# Editing a nanobody against a RES family NAD+ phosphorylase

The target is a RES family NAD+ phosphorylase from Microbacteriaceae.

Target sequence: MPGQDLSGFPTEVLHEGRNVHRSHHPDFDPCFFNGTPDSRFNLTDGRGTCYVADDIVTAVREKLREHVLGQGIVPAGFANSFVVSTIRIDRSFTCADVGSPDSLPHKVTRMLATMDDYEVPQRWAATFDAAGFEGIRYGSSYTNGPDTAWALFGDEGERRFGEEIESLPGAAACSGAGIEVYGLPHSDELETI

Starting nanobody, numbered sequentially along the chain: QVQLVESGGGLVQAGGSLRLSCAASGSILSINSMGWYRQAPGKERELVAAIYANGRIEYADSVKGRFTISRDNAKNTVYLQMNSLKPEDTAVYYCNFKQIDIGGTGIRITDYWGKGTPVTVSS

The predicted pose of the binder on its target:
């Protein structure tokens, strides 16, 4: 029966000391927990959600999928609107693993990460938060492989959970992920200044 | 429709111990969390300890190693064993019961709070 005993729900720990990656606006701290209902697993009512990924490619593709539909090309204006930060987390997060096949007895499937409507995923996020999970581990729907993303829970606003050790411009991160950035000058022209 | 009955507070000398109890009764759903919060005069209510529905236990940093939370699931009763009490632990302690209803129209989360039990630690 769905949600009857969440103590048996599949769990994955995002361990202290791991590096995670997040695409975000350069004017904001990467450790920001958004409490508005504009994303799939966002909490509300004084709580918020911060999305991170296990690798930079996943962080880029998650960002692009929501805003740029795919020919493997992104406009330079969009690519320059964000950075990808690497954060070494300073505490562990015990997460509900909704990508696990073991979630099926709880009537939770990978569809939470892919379905069109956000209402159901957001209600499940609130349930996991209330049940003591510190986030959701899910498979990214924007890559062809077993890529891992994490929706981390916290109080709304800037709540640091690690040290930023690197920040890449969005265009560089896109190029590194194999995504062409349209409108950039040739690289030899950039080398003069 | 959940009732919470708290007990075990009172006056104690610094270094002493108290054991708080909170029993939940009524329409108890299987997915629930229980915990203790406290509020000192002039301060915000703060978490002391909780046992979450997924089994995770959390303690405030200020009480780790001194307080132990435990739960009897058959009785829907949560306990807080408070050892090595300090004057800074003086507060009204509130039992919290949170339950999650996964129903046909969606997911509803309901919080219940006890009346509070005063704890005073004299120096």
């Amino acid at each position: 029966m769905p949600g009857q005993d969440l103590s048996g729900f599949p769990t994955e720990v995002l361990h202290e000391g791991r590096n995670v990656h997040r695409s975000h606006h350069p004017d904001f701290d990467p450790c920001f927990f958004n409490g508005t209902p504009d994303s799939r697993f966002n909490l509300t009512d004084g709580r918020g959600t911060c999305y991170v990924a296990d690798d930079i490619v996943t962080a880029v593709r998650e960002k692009l999928r929501e805003h740029v539909l795919g020919q493997g090309i992104v406009p330079a204006g969009f690519a320059n609107s964000f950075v990808v930060s690497t954060i070494r987390i300073d505490r562990s997060f015990t997460c509900a693993d909704v990508g696990s096949p073991d979630s099926l007895p709880h009537k939770v499937t990978r569809m939470l990460a892919t379905m069109d409507d956000y209402e159901v995923p957001q209600r499940w996020a609130a349930t996991f938060d209330a049940a003591g999970f510190e986030g959701i581990r899910y498979g990214s729907s924007y890559t062809n492989g077993p890529d891992t993303a994490w929706a981390l829970f916290g109080d709304e606003g800037e709540r640091r959970f690690g040290e930023e050790i690197e920040s890449l411009p969005g265009a560089a991160a896109c190029s590194g992920a194999g995504i062409e950035v349209y409108g950039l000058p040739h690289s030899d022209e950039l080398e003069t200044i | 429709q959940v009732q919470l009955v708290e007990s075990g507070g009172g006056l104690v000398q610094a270094g002493g111990s108290l054991r708080l109890s909170c029993a939940a009764s009524g329409s108890i759903l299987s997915i629930n969390s229980m915990g203790w919060y406290r509020q000192a005069p002039g301060k915000e209510r703060e978490l002391v300890a909780a046992i979450y529905a997924n089994g995770r236990i959390e303690y405030a940093d200020s009480v780790k190693g001194r307080f132990t939370i435990s739960r009897d699931n058959a009785k829907n009763t949560v306990y807080l064993q408070m050892n090595s009490l300090k004057p800074e632990d003086t507060a009204v302690y509130y039992c919290n019961f949170k339950q999650i209803d996964i129903g046909g129209t969606g997911i509803r989360i309901t919080d219940y709070w006890g009346k509070g039990t005063p704890v005073t630690v004299s120096s």

Nothing here was measured: every structure and every effect on binding is a model's prediction.

## Ser33Ile + Ala53Phe + Arg56His

The model says Ser33Ile + Ala53Phe + Arg56His greatly weakens the interface, and it cannot place this candidate reliably. In the starting binder, Ser33 in CDR1 grazes target Ala130 and Ala131. In CDR2, Ala53 makes a backbone-to-backbone hydrogen bond with target Ala131, while Arg56 hydrogen-bonds to the target's Gly132 backbone and forms a salt bridge with its Glu134. Added bulk or lost charge could each be responsible.

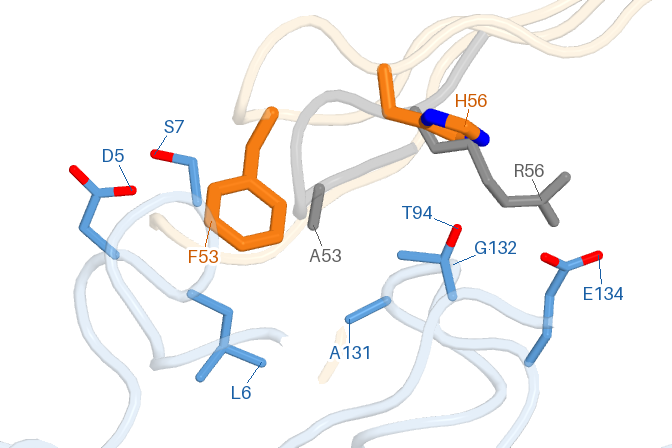
Arg56His and Ala53Phe overlaid on the earlier pose near target Ala131, Gly132 and Glu134, with old side chains gray, new ones orange and target residues blue. Only one of the repeated predictions is pictured each time, with dashes for its possible hydrogen bonds; the description keeps to bonds found in a majority of the models.

## Asn54Lys + Arg56Ile + Gly106Gln

Incorporating Asn54Lys + Arg56Ile + Gly106Gln is predicted to reduce affinity sharply, with no dependable pose. Binder Asn54 in CDR2 normally nestles against target Ala131, Gly132 and Phe133, hydrogen-bonding to the backbone of the first two. Binder Gly106 in CDR3 only brushes target Arg123. Lysine may fit the snug site poorly, and isoleucine cannot pair with target Glu134, but the effects are inseparable.

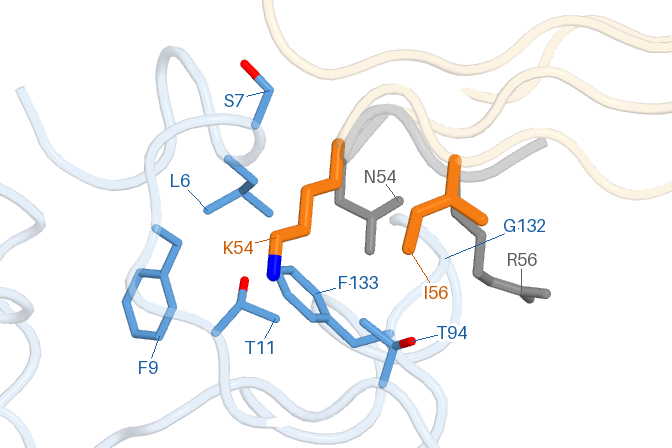
Asn54Lys and Arg56Ile overlaid on the earlier pose near target Leu6, Gly132 and Phe133.

## Ile31Asp + Ser33Thr + Thr105Ser

For the Ile31Asp + Ser33Thr + Thr105Ser variant, the predicted strength of binding grows. In the binder's CDR1, Ile31 lay against target Gly3, Gln4 and Leu6. Asp31 keeps the last two contacts and hydrogen-bonds to the Leu6 backbone, despite sitting near the like-charged target Asp5. Thr33 turns a glancing contact into a hydrogen bond with the target's Ala130 backbone.

In CDR3, Ser105 gives up a faint contact with target Arg123, Ile102 gains target Leu6, and Ile100 loses target Thr127. The new hydrogen bonds plausibly help, though no single edit can be credited. All three carry forward.

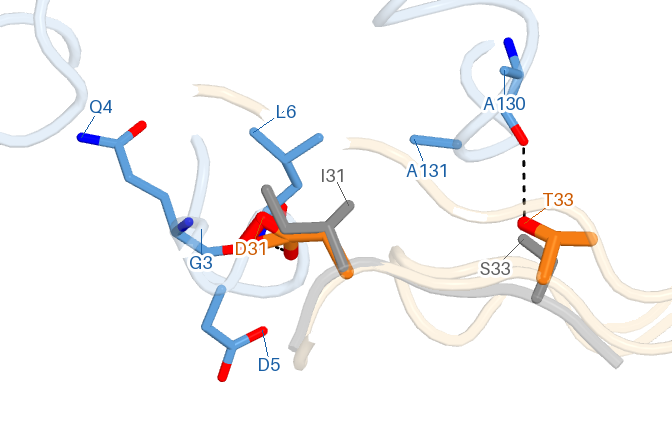
Ile31Asp and Ser33Thr beside target Gln4, Asp5, Leu6 and Ala130.

## Gly104Asp

The model says Gly104Asp strengthens the interface. Binder Gly104 in CDR3 had no stable contact, whereas aspartate forms a salt bridge with Lys107 in a target loop. Pairing these opposite charges is the likely benefit, and the edit joins the best design so far.

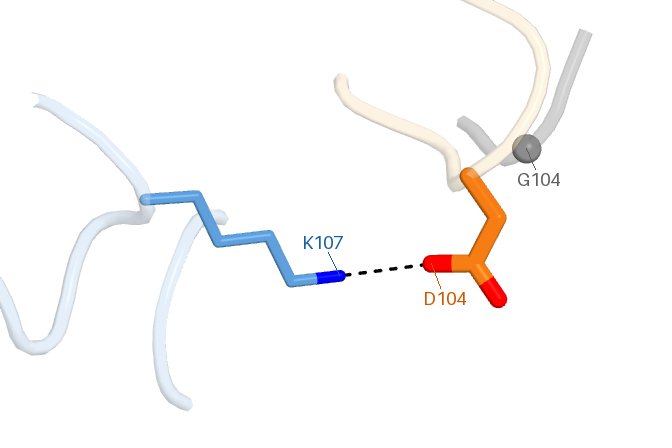
Gly104Asp beside target Lys107.

## Ile102Phe

Incorporating Ile102Phe is expected to reduce affinity greatly, and the pose becomes uncertain. Binder Ile102 rests against target Leu6 and Trp124, with a backbone hydrogen bond to target Gln4. Phenylalanine is also hydrophobic, so the trouble is probably the size and shape of its rigid ring.

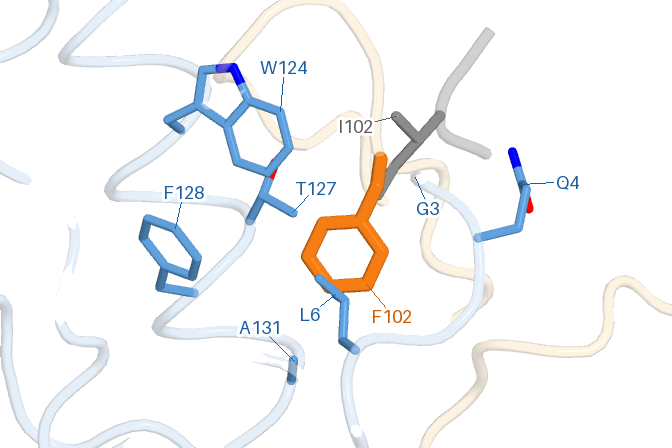
Ile102Phe overlaid on the earlier pose near target Gln4, Leu6 and Trp124.

## Tyr52Glu

For the Tyr52Glu variant, predicted binding shrinks drastically, with no trustworthy pose. Binder Tyr52 in CDR2 lies over target Ala131 and Gly132. These tiny residues offer a surface that a flat ring can cover, but no positive charge to welcome glutamate, which may explain the loss.

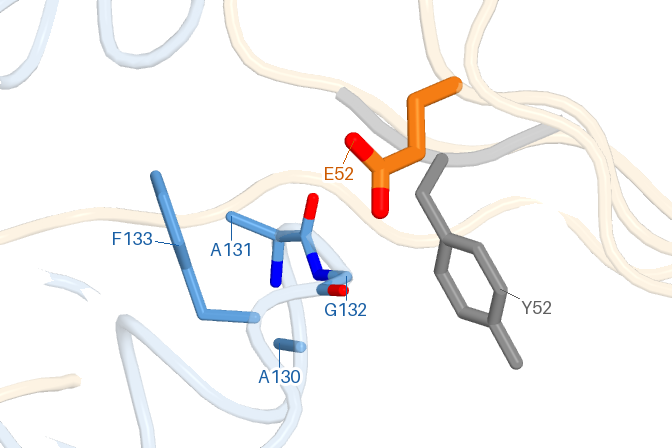
Tyr52Glu overlaid on the earlier pose near target Ala131 and Gly132.

## Ile107Pro

The model says Ile107Pro strengthens the interface. Proline in the binder's CDR3 keeps isoleucine's contacts with Arg123, Trp124 and Thr127 on a target helix, and adds a backbone hydrogen bond to Arg123. Binder Ser105 gains one to Arg123 too, and binder Ile100 recovers target Thr127. Proline restricts backbone rotation, so it may hold the loop in a shape that suits the helix. The edit is kept.

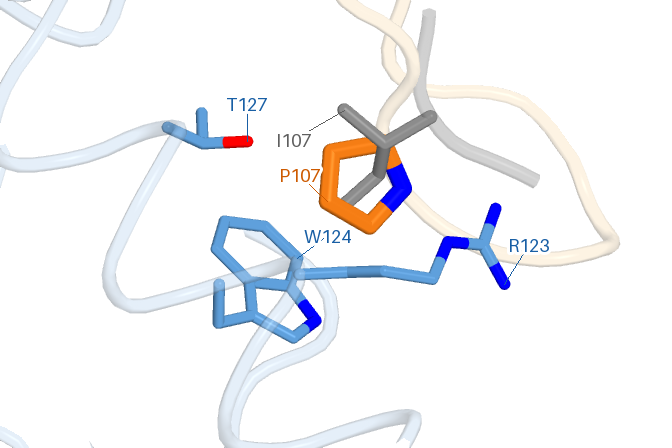
Ile107Pro beside target Arg123, Trp124 and Thr127.

## Asn54Ser + Ile100Thr + Ile109Thr

Incorporating Asn54Ser + Ile100Thr + Ile109Thr is predicted to reduce affinity steeply, leaving the binder's placement in doubt. In the best design so far, Ile100 touches target Leu6, Thr127, Ala130 and Ala131, while Ile109, also in CDR3, touches target Ala126 and Thr127. Threonines would cover this largely nonpolar surface less well, and serine may not reproduce Asn54's bonding to the target backbone. Any of the three could matter.

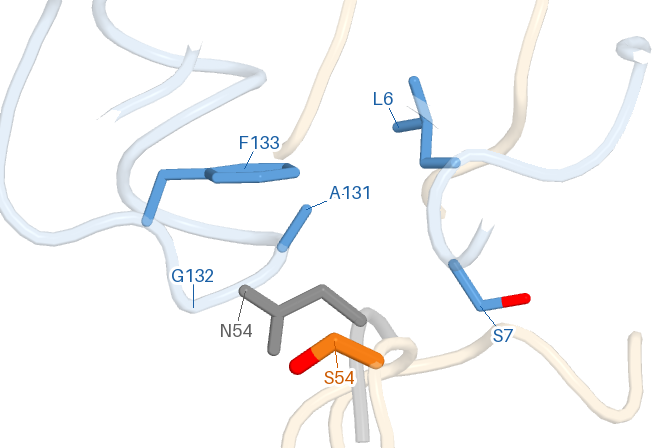
Asn54Ser overlaid on the earlier pose near target Ala131, Gly132 and Phe133.

## Gly103Gln

For the Gly103Gln variant, the computed strength of binding stays about the same. Binder Gly103 in CDR3 only skims target Lys107, and glutamine finds no lasting partner. The position seems to contribute little directly, and glycine stays.

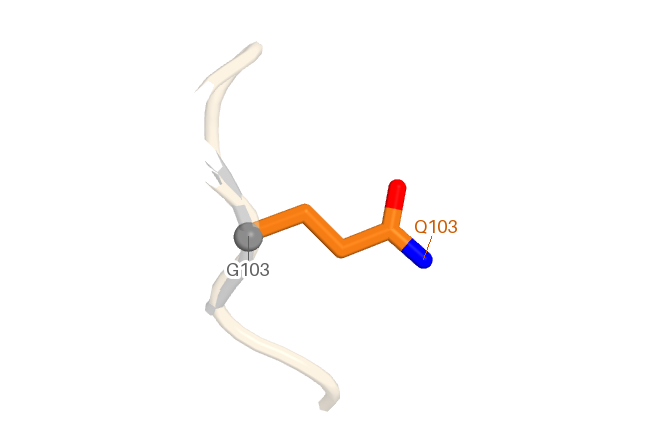
Gly103Gln, with no target residue close enough to be drawn.

## Arg56Ser

The model says Arg56Ser severely weakens the interface, and no convincing pose emerges. Serine lacks the reach and charge with which binder Arg56 engages target Gly132 and Glu134. This edit stands alone, so it suggests that losing arginine could by itself account for the earlier histidine and isoleucine candidates.

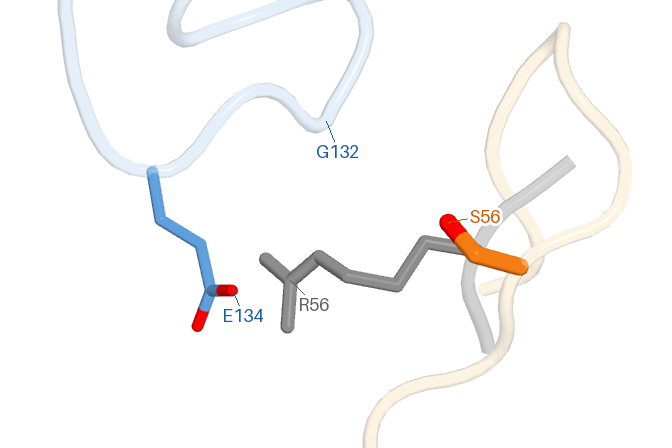
Arg56Ser overlaid on the earlier pose near target Gly132 and Glu134.

## Tyr52Ser

Incorporating Tyr52Ser is expected to reduce affinity greatly. Where the binder's tyrosine covered target Ala131 and Gly132, serine hardly reaches Ala131. Binder Ala53 and Asn54 also lose their backbone hydrogen bonds to target Ala131, and Ala53 no longer rests against it. The ring therefore appears to help seat its CDR2 neighbors.

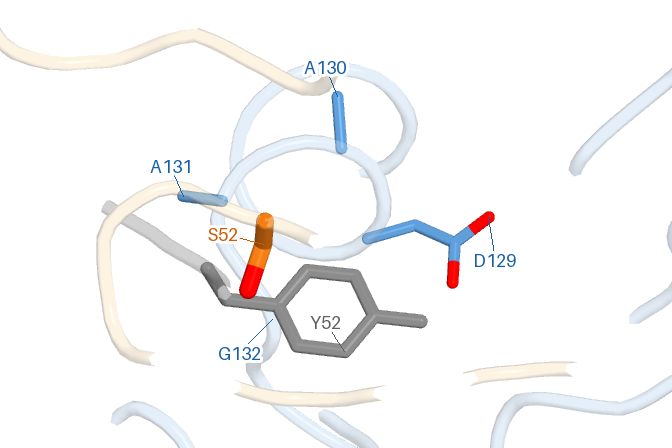
Tyr52Ser beside target Ala130, Ala131 and Gly132.

## Tyr52Phe + Arg56Gly + Gly106Gln

For the Tyr52Phe + Arg56Gly + Gly106Gln variant, predicted binding falls steeply, without a reliable pose. Phenylalanine retains the ring that covered target Ala131 and Gly132, but glycine removes the side chain that paired with target Glu134. Since replacing binder Arg56 alone is already so costly, this candidate cannot tell us whether tyrosine's hydroxyl matters, or whether glutamine is tolerated near target Arg123.

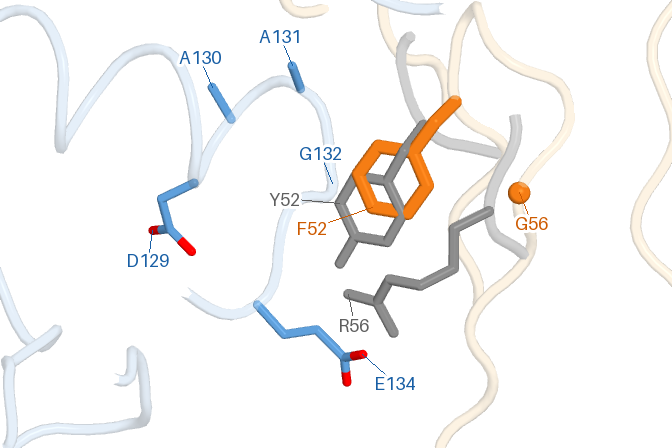
Tyr52Phe and Arg56Gly overlaid on the earlier pose near target Ala131, Gly132 and Glu134.

## Tyr52Thr

The model says Tyr52Thr greatly weakens the interface, and it cannot settle on a pose. Threonine's extra methyl group over serine is apparently no substitute for a ring across target Ala131 and Gly132. Every ringless replacement at this binder position fares badly.

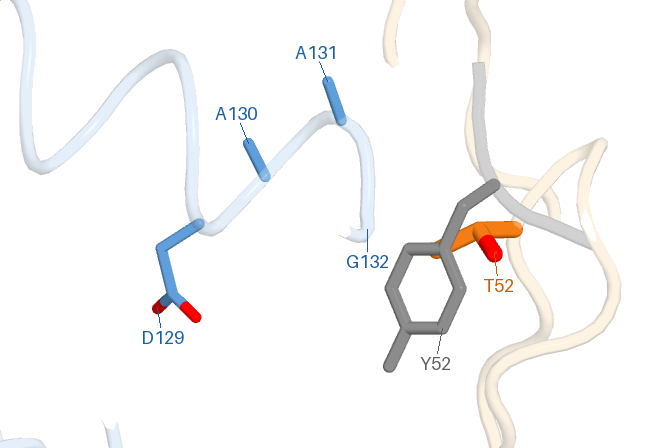
Tyr52Thr beside target Ala130, Ala131 and Gly132.

## Thr33Tyr

Incorporating Thr33Tyr is predicted to reduce affinity sharply. Binder Thr33's hydrogen bond to target Ala130 becomes a marginal contact. Binder Ala53 switches its backbone bond from target Ala131 to Ala130, and binder Tyr52 picks up target Asp129 and Ala130. Meanwhile, binder Asp31 loses its hold on target Leu6. The large ring seems to push the binder out of register, and the new contacts do not compensate.

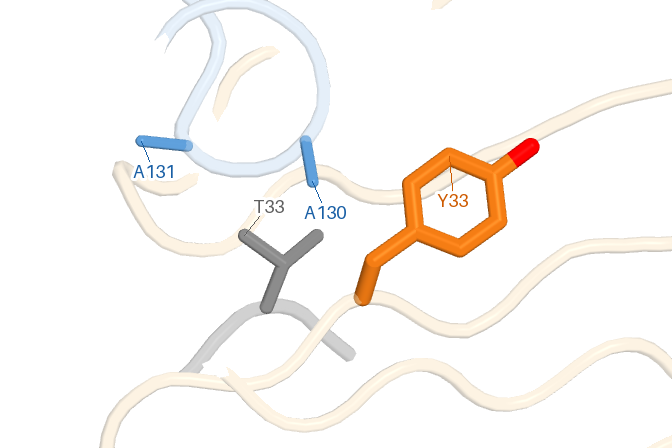
Thr33Tyr beside target Ala130 and Ala131.

## Thr33Ser + Gly103Asp + Pro107Leu

For the Thr33Ser + Gly103Asp + Pro107Leu variant, the predicted strength of binding shrinks. Binder Ser33 preserves the hydrogen bond to target Ala130, and binder Asp103, like glycine, only grazes target Lys107. Binder Leu107 still touches target Arg123 and Trp124, but it and binder Ile100 both lose target Thr127. The backbone bonds from binder positions 105 and 107 to Arg123 also disappear. This points toward the loss of proline, although the edit is not isolated here.

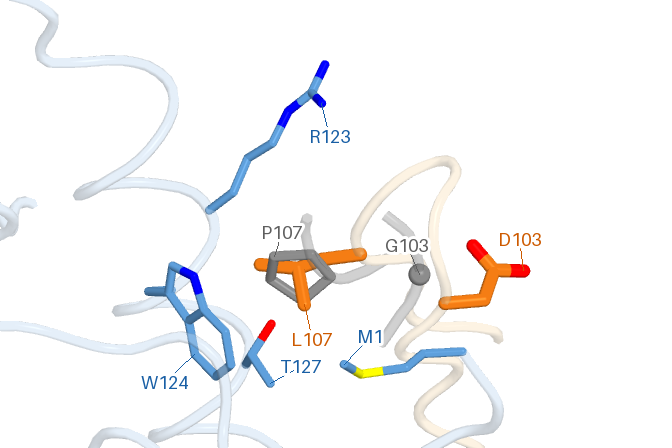
Pro107Leu and Gly103Asp, shown with target Arg123, Trp124 and Thr127.

## Ile109Leu

The model says Ile109Leu leaves the interface about as strong as before. The binder side chain stays against target Ala126 while trading Thr127 for Ala130. Either hydrophobic shape seems to suit this stretch of helix, and isoleucine is retained.

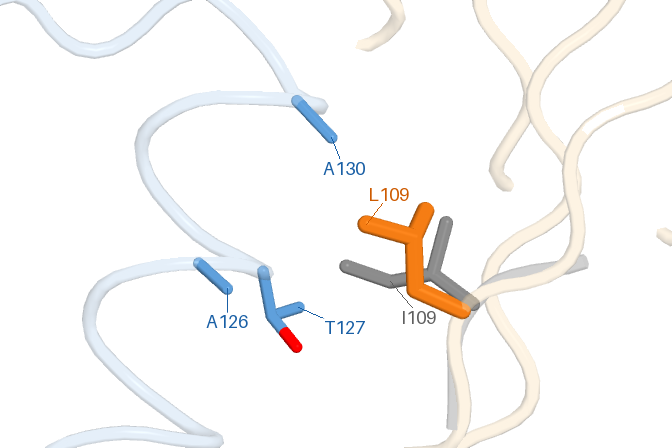
Ile109Leu beside target Ala126, Thr127 and Ala130.

## The final design

The best design overall carries Ile31Asp + Ser33Thr + Gly104Asp + Thr105Ser + Ile107Pro. It is predicted to bind far better than the starting nanobody, with a confidently modelled interface.

Final sequence: QVQLVESGGGLVQAGGSLRLSCAASGSILSDNTMGWYRQAPGKERELVAAIYANGRIEYADSVKGRFTISRDNAKNTVYLQMNSLKPEDTAVYYCNFKQIDIGDSGPRITDYWGKGTPVTVSS

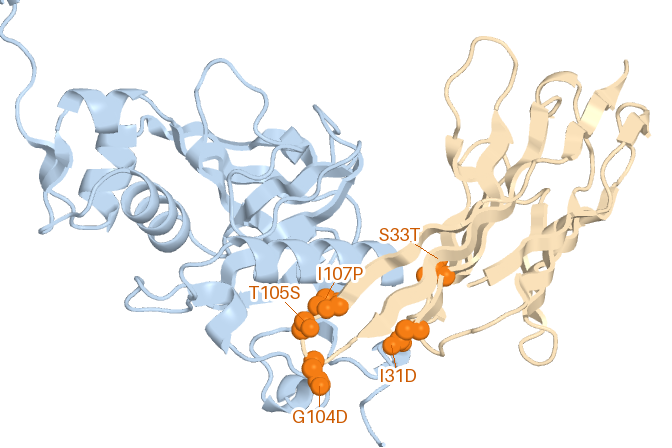
The whole final complex, with the target pale blue, the binder pale orange and side chains that differ from the start as orange spheres.

## What this target wants from a binder

Along the target's helix from Arg123 to Ala131 and nearby Leu6, the predictions favor close-fitting aliphatic side chains: isoleucine at binder positions 100 and 102, and isoleucine or leucine at 109. Proline is preferred at 107, where it accompanies backbone hydrogen bonds to target Arg123.

Where that helix ends, they favor binder Tyr52 over target Ala131 and Gly132, with Ala53 and Asn54 bonded to the target backbone, though the latter two are never edited alone. A small hydroxyl side chain at binder position 33 can bond to target Ala130, and binder Asp31 bonds to target Leu6, but both retained CDR1 edits arrive as part of a group. Opposite charges are favored at two places: binder Arg56 with target Glu134, and binder Asp104 with target Lys107.

The predictions argue against replacing binder Arg56, removing the ring at 52, or putting an aromatic ring at 33 or 102. Making 100 and 109 polar is also suspect, though only tested in combination, and position 103 shows no gain from the side chains tried.